# A helical minibinder against ribosomal protein uL10

The binder covers a largely hydrophobic stretch of helices near the C-terminus of the target, along with a neighboring patch formed by a strand and loops. The target is large ribosomal subunit protein uL10 from Buchnera aphidicola subsp. Cinara cedri, and the binder has 82 residues and three helices. All structures and outcomes here come from computation, not measurement.

Target sequence: MALNRNKKKKIIKKINNVANKSLSIITANPSKITVNIINKLRKKAKINNIKIYVIRNTLLKKSLKKTIFSKLINIIKGPILVGFSMKHPGSASRLFIKFNKKNINFKILNAIYEKKILNIHEIKDLANLPTHIESITKFVILLKEISLGKFIRVLQNITKK

Starting design: DDWDEEDEELAEFLLTLLKEMEENEDMNGDEFIEYLTDKILEFMEEFEGSDLSPRARFRRRDKMFDRMQRIVKRIIKRRLRR

The predicted pose of the binder on its target:
């Protein structure tokens, strides 16, 4: 009994700390998903800087108080699989959508980005948002295709002002 | 304000980067792209400052990258189309 109370406090503090450092949250219904499937999700999440938790709604509600995700508190019901995007706001949404395509029972519920509850279309848009690395890579490819000599001279003349 | 102090710093970084591209023309395409991608990312990280929240840091990188793209597009549109 005392061990369970201390364990609950640790979980609440841990998830609250993660929520405060994350850019977005997405939730899914874990009820028809096997442990083996969830473990595969966790492995892919680790590579993509996504924190995954399966958690009861009461603990999650306590963890999200005073965070930018507090709007989720009023709409979550039942056990929740939650994903926090730590470095790129679309990472968890991208992972959850890919996982839903392969696992029909993996149902995406809600997401919050920039204090807004997202509908399914907005979740897909967030998932398609390029990372900074992806965007910079495309930019570098474009730079490689231009005439560097002319570009450098124009830029030099502008900066001399 | 069309050209501020941040735009000047970004333009100087771009000049340095492009001169390095000319000096390293012998690098293969993938290695060259990765090198430049890393250089841009490092510059953005150093430019951000140390006290930003994770969300503010992400938005700062977004804004700075958008400015770089605008500088390049303006030059392409104005000078290189001919």
């Amino acid at each position: 009994m005392a061990l369970n109370r201390n364990k609950k406090k640790k979980i609440i503090k841990k998830i609250n700390n993660v929520a405060n450092k994350s850019l977005s949250i997405i939730t899914a219904n874990p009820s028809k998903i096997t442990v083996n499937i969830i473990n595969k999700l966790r492995k892919k999440a680790k590579i993509n800087n996504i924190k995954i938790y399966v958690i009861r709604n009461t603990l999650l509600k306590k963890s999200l108080k005073k965070t930018i995700f507090s709007k989720l508190i009023n709409i979550i019901k039942g056990p929740i699989l939650v994903g926090f995007s730590m470095k790129h706001p679309g990472s968890a949404s991208r992972l959850f959508i890919k996982f839903n395509k392969k696992n029909i029972n993996f149902k995406i519920l809600n997401a919050i980005y920039e204090k807004k509850i997202l509908n399914i279309h907005e979740i897909k848009d967030l998932a398609n948002l390029p990372t900074h690395i992806e965007s910079i890579t495309k930019f570098v490819i474009l730079l490689k295709e231009i005439s560097l000599g002319k570009f450098i001279r124009v830029l030099q003349n502008i900066t001399k002002k | 304000d069309d050209w501020d102090e941040e735009d000047e710093e970004l333009a100087e970084f771009l000049l340095t980067l492009l001169k390095e591209m000319e000096e390293n023309e012998d690098m293969n395409g993938d290695e060259f792209i990765e090198y430049l991608t890393d250089k841009i990312l490092e510059f953005m990280e150093e430019f951000e400052g140390s006290d930003l929240s994770p969300r503010a840091r992400f938005r700062r990188r977004d804004k700075m990258f958008d400015r770089m793209q605008r500088i390049v597009k303006r030059i392409i549109k104005r000078r290189l189309r001919r």

Each round makes one replacement in the incumbent, the best design so far, and is ranked against it.

## Helix 1 and the patch around target His132

Round 1 is Met21Glu in binder helix 1, where the methionine lies against target Leu143 and Lys144. The variant ranks far lower, and the starting design stays. No reliable bound arrangement emerges. Glutamate might seem a partner for the lysine, but the likely problem is the cost of shedding water from a charged group beside the leucine.

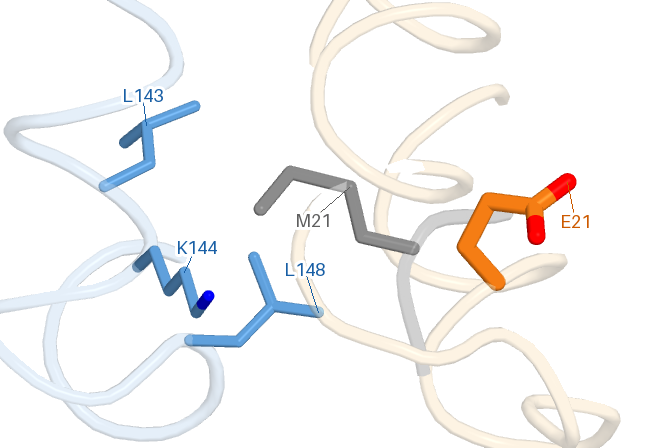
Met21Glu near target Leu143, Lys144 and Leu148, with the old side chain gray, the new one orange and target residues blue. Here and below, any dashes link polar atoms that lie close in one sampled model; only those that persist from model to model count as bonds in the text.

Round 2 makes Phe58Tyr in helix 3, whose ring sits among target Leu23, Pro89 and His132. This design ranks higher and becomes the incumbent. Tyrosine keeps the same partners. Its hydroxyl may suit the partly polar surroundings, though no new hydrogen bond appears to explain the gain.

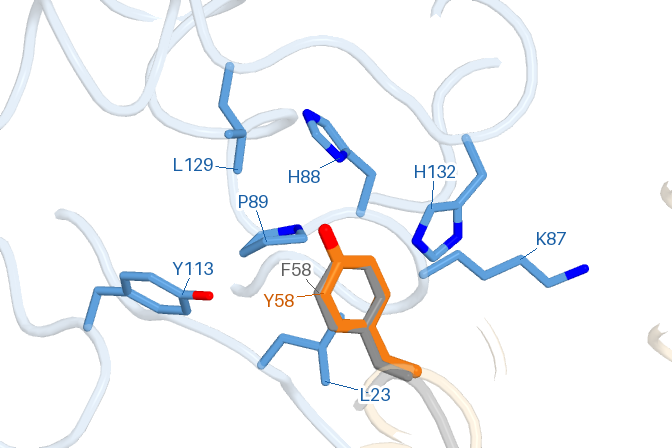
Phe58Tyr among target Leu23, Pro89 and His132.

In round 3, Glu22Ala shortens a helix 1 side chain that rests on target Ile152. The ranking hardly moves, so Glu22 stays. Alanine only grazes target Leu148 and Ile152, which suggests that the glutamate's charge and reach contribute little.

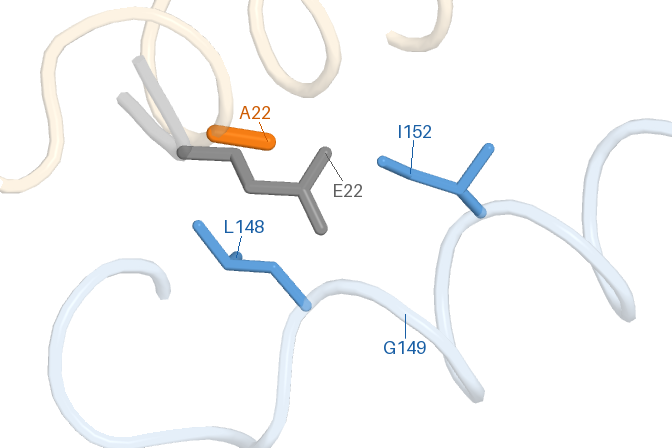
Glu22Ala beside target Leu148, Gly149 and Ile152.

Round 4 tries Leu14Met, also in helix 1, where leucine meets the ring of target Phe139. The result ranks lower and is dropped. Methionine still reaches that ring, so the contacts give no clear reason. Perhaps the branched, less flexible leucine fills the space better.

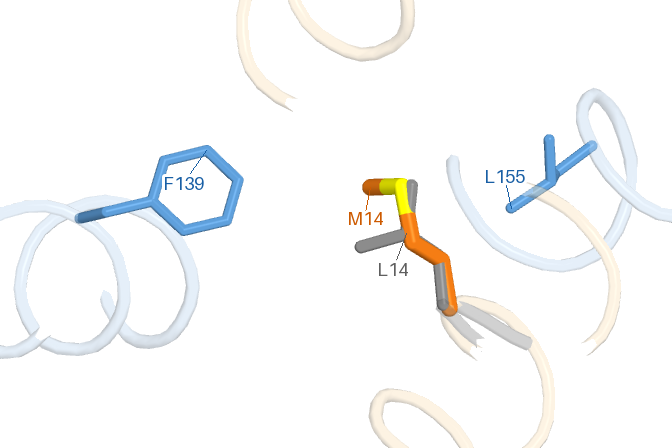
Leu14Met with target Phe139 and Leu155.

## The binder's tail and the target's hydrophobic face

Round 5 brings Arg82Pro to the binder's terminal loop, where arginine brushes target Lys150. It ranks level with the incumbent and is not kept. Proline makes no lasting contact with the target. The tail probably offers little to lose, and proline there need not disrupt a helix.

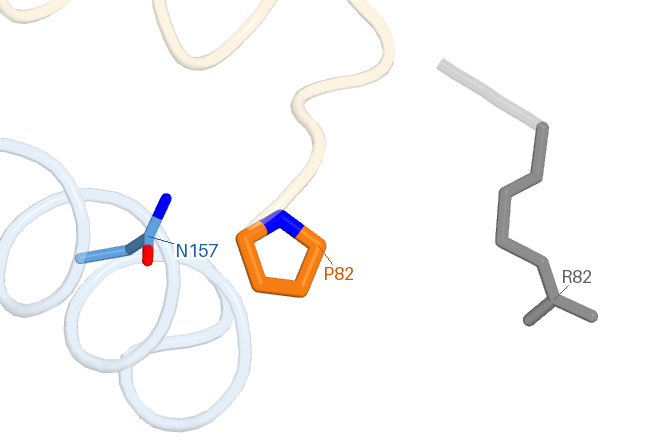
Arg82Pro near target Asn157, with the old binder superimposed on the new pose.

Round 6 returns to the binder's methionine against target Leu143 and Lys144, with Met21Tyr. The rank is essentially unchanged, and Met21 remains.

Tyrosine leans on target Leu148 instead, and the surrounding contacts shift. Binder Glu12, Lys19 and Phe32 pick up target Thr159, Gln156 and Val140, respectively, while binder Leu14 loses target Phe139 and binder Leu18 loses target Leu143. These gains and losses may cancel. Taken with round 1, the position seems to accept a large uncharged side chain much more readily than an acidic one.

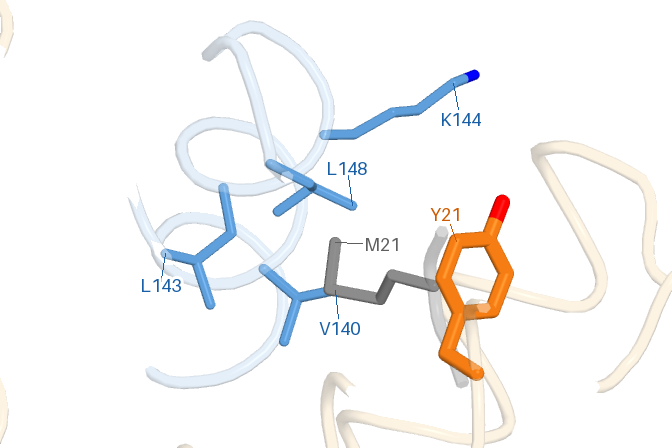
Met21Tyr with target Val140, Leu143, Lys144 and Leu148.

Round 7, Tyr58Asn, replaces the binder ring nestled among target Leu23, Pro89 and His132. The design ranks far lower and is discarded. Its placement on the target becomes uncertain. A small polar amide probably cannot cover the leucine and proline as phenylalanine or tyrosine does.

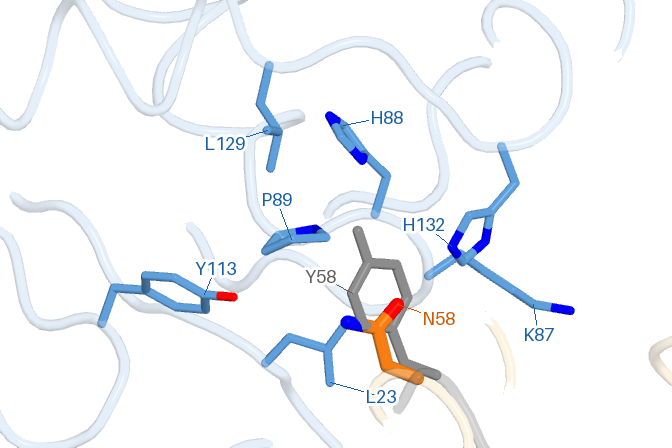
Tyr58Asn facing target Leu23, Pro89 and His132.

Round 8 is Thr37Gln in helix 2, where threonine touches target Ile136 and hydrogen-bonds to target Thr137. This replacement ranks far below the incumbent, so threonine stays. Glutamine keeps both interactions, but binder Ile33, one turn away, loses target Ile141 and Lys144. The longer side chain may hold this part of the helix away from the target, a cost that keeping the hydrogen bond does not offset.

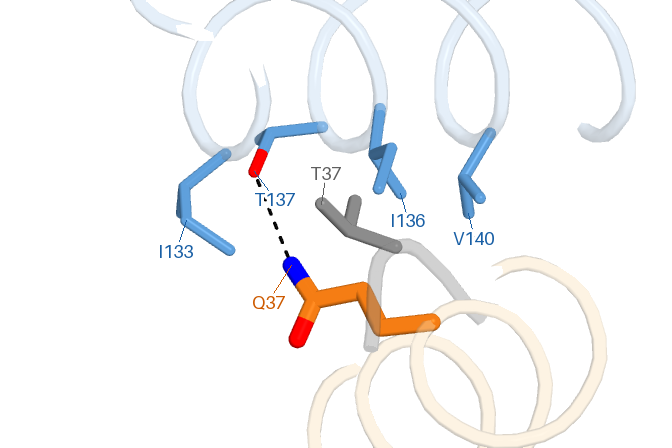
Thr37Gln with target Ile133, Ile136, Thr137 and Val140.

## Helix 3 beside target Phe151 and His132

In round 9, Leu80Phe enlarges a residue near the end of helix 3 that contacts target Lys150 and Phe151. It ranks neither higher nor lower, and leucine is retained. The ring keeps both partners and adds target Ser147. Extra contact at this edge apparently counts for little.

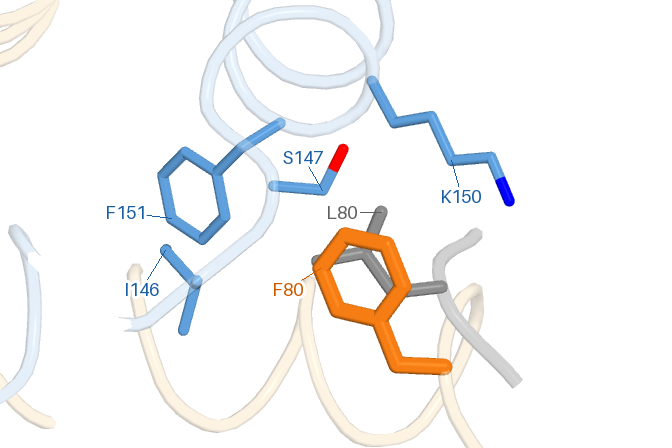
Leu80Phe near target Ile146, Ser147, Lys150 and Phe151.

Round 10 tests Tyr58His at the binder position that meets target Leu23, Pro89 and His132. Histidine ranks far lower, leaving tyrosine in place. The same three partners remain, so the contacts alone do not account for the drop. Across the four residues tried here, the likeliest reading is that the site needs a broad, mostly nonpolar ring, and that histidine and asparagine are too small and polar.

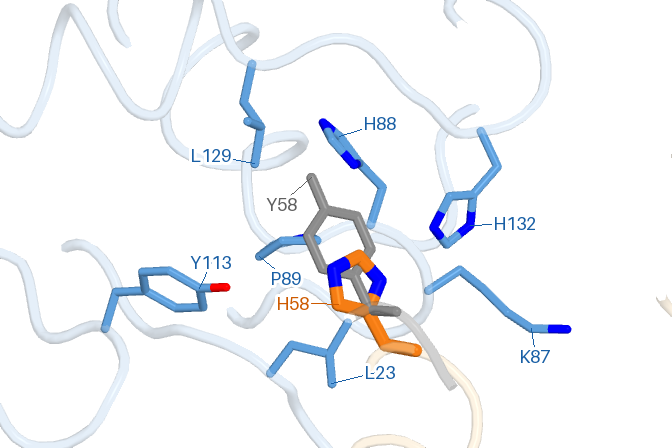
Tyr58His among target Leu23, Pro89 and His132.

Round 11, Leu80Ile, moves the branch point of the binder side chain lying against target Lys150 and Phe151. The two designs rank about equally, and the incumbent stands. Isoleucine has no persistent target contact. Since neither adding nor removing contact here shifts the ranking, position 80 appears peripheral.

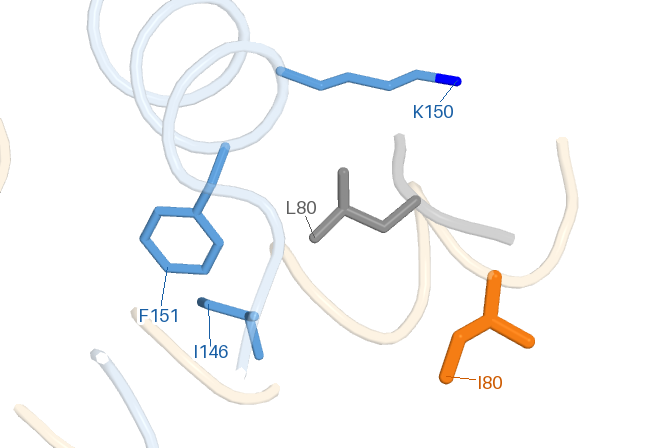
Leu80Ile near target Ile146, Lys150 and Phe151.

## Helices 2 and 3 along target His132 to Val140

Round 12 makes Leu36Met in helix 2, where leucine rests on target Val140. The ranking holds steady, and the replacement is not adopted. Methionine meets the same valine. This spot seems content with either hydrophobic shape, although the same swap ranks lower at binder position 14.

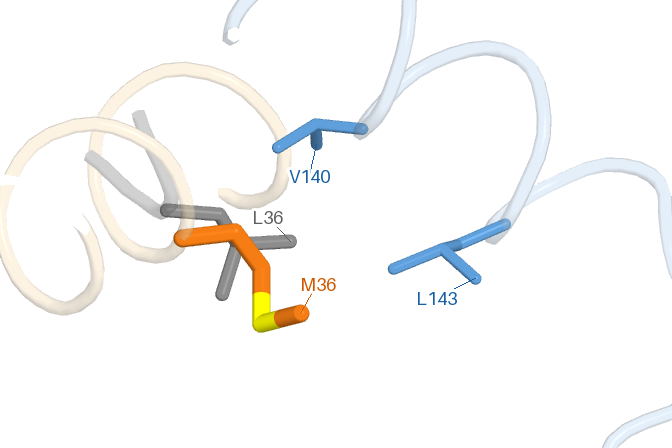
Leu36Met beside target Val140 and Leu143.

Round 13 is Asp62Thr in helix 3, where aspartate hydrogen-bonds to target His132. Threonine ranks higher, giving a new incumbent that also carries Tyr58. The hydrogen bond to His132 persists. A neutral hydroxyl may provide it at a lower cost in lost hydration than a carboxylate does.

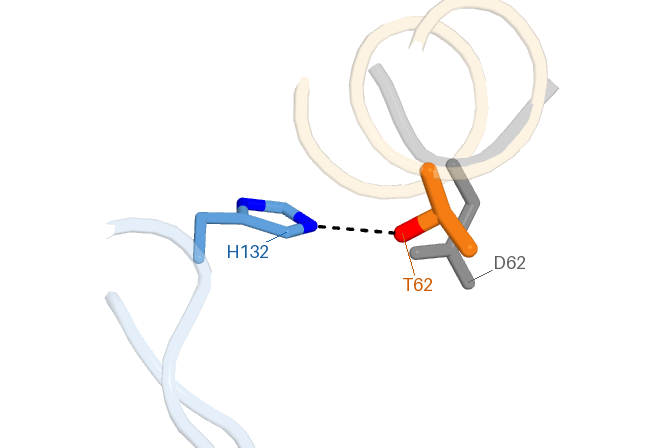
Asp62Thr next to target His132.

In round 14, Met44Leu alters a helix 2 residue in contact with target Ile136. The variant ranks higher and takes over as incumbent. Leucine itself makes only glancing contact with Ile136, while binder Thr37 gains a hydrogen bond to target Thr137. Leucine may help seat the helix. That bond is also present going into round 8, however, so it comes and goes between models and is an uncertain explanation.

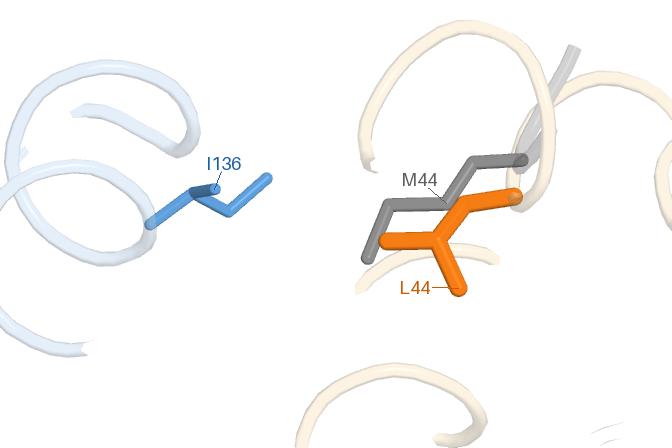
Met44Leu beside target Ile136.

## The rim near target Thr159 and His132

Round 15 reverses a charge with Glu12Arg in helix 1, where glutamate has no consistent target partner. It ranks alongside the incumbent and is not carried forward. Arginine reaches target Thr159 and hydrogen-bonds to its backbone. At an exposed edge, such a bond probably does little more than replace one with water.

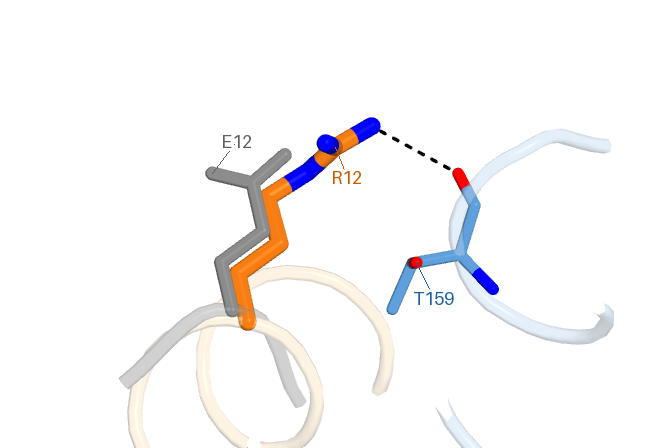
Glu12Arg near target Thr159.

Round 16 tries Arg61Met in helix 3, where arginine lies against target His132. No real change in rank follows, so arginine stays. Methionine also lies against the histidine, suggesting that this contact does not depend on a positive charge.

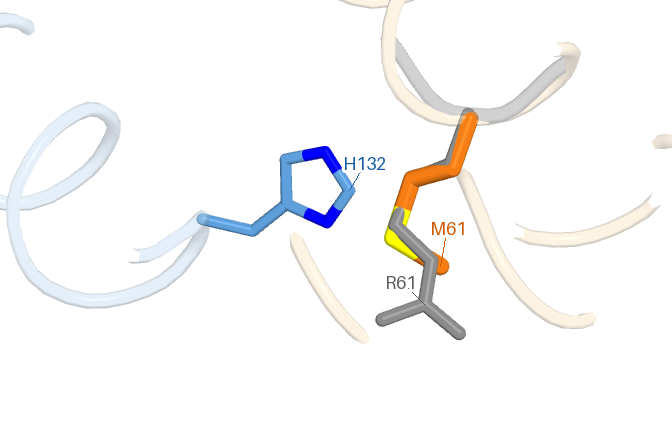
Arg61Met next to target His132.

Round 17, Leu15Ala, trims a helix 1 side chain that touches target Leu155 and Gln156. The design ranks about the same, and Leu15 is kept.

Alanine retains only Leu155. Binder Ala11 gains target Leu155 and Ile158, and binder Glu12 gains target Thr159, while binder Ile75 loses target Ile158. The smaller residue may let helix 1 settle closer, making up for the lost surface.

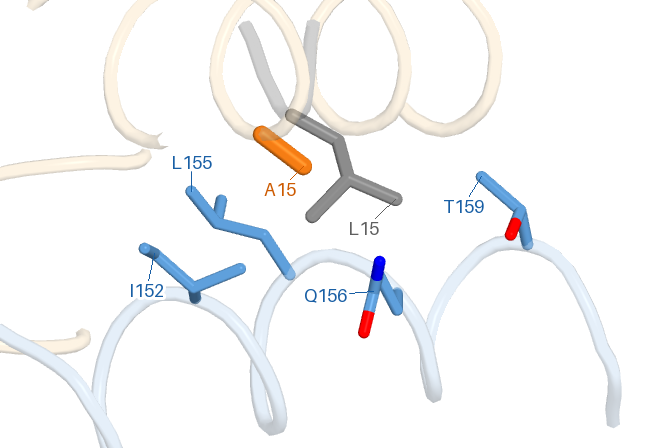
Leu15Ala with target Ile152, Leu155, Gln156 and Thr159.

## What the target wants from a binder

The best design overall is the incumbent from round 14, carrying Phe58Tyr, Asp62Thr and Met44Leu. It ranks far higher than the starting design, and its interface is predicted with confidence.

Final design: DDWDEEDEELAEFLLTLLKEMEENEDMNGDEFIEYLTDKILEFLEEFEGSDLSPRARYRRRTKMFDRMQRIVKRIIKRRLRR

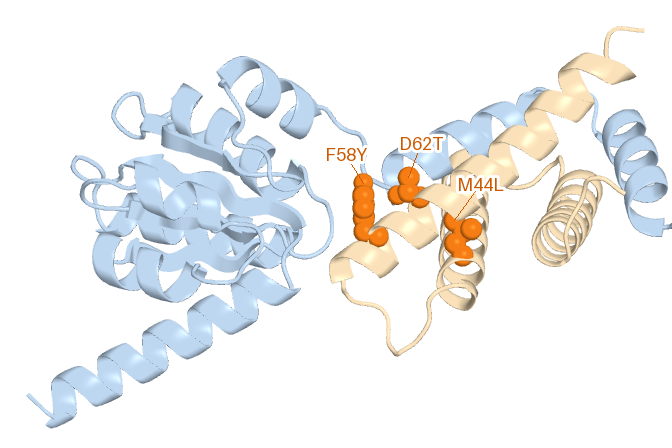
The whole final complex, with the target pale blue, the binder pale orange and side chains that differ from the start as orange spheres.

The predictions favor broad nonpolar coverage of the target's helices. Binder Leu14, Ile40, Phe65, Met68 and Val72 gather around target Phe139, while binder Leu18, Val72, Ile75 and Ile76 cover target Phe151. Among these, only Leu14 is tested, and leucine is preferred to methionine.

At the patch formed by target Leu23, Pro89 and His132, the predictions favor a large aromatic ring at binder position 58, with tyrosine ahead of phenylalanine. At nearby position 62, threonine is preferred to aspartate as the hydrogen-bond partner of His132. Along target Ile136, they favor compact threonine at binder position 37 and leucine at 44. Position 21 suits a large uncharged residue, either methionine or tyrosine.

The replacements most strongly disfavored in the binder are glutamate at 21, glutamine at 37, and asparagine or histidine at 58. Binder positions 12, 15, 22, 36, 61, 80 and 82 tolerate the replacements tried, and extra contacts at the rim bring no predicted advantage.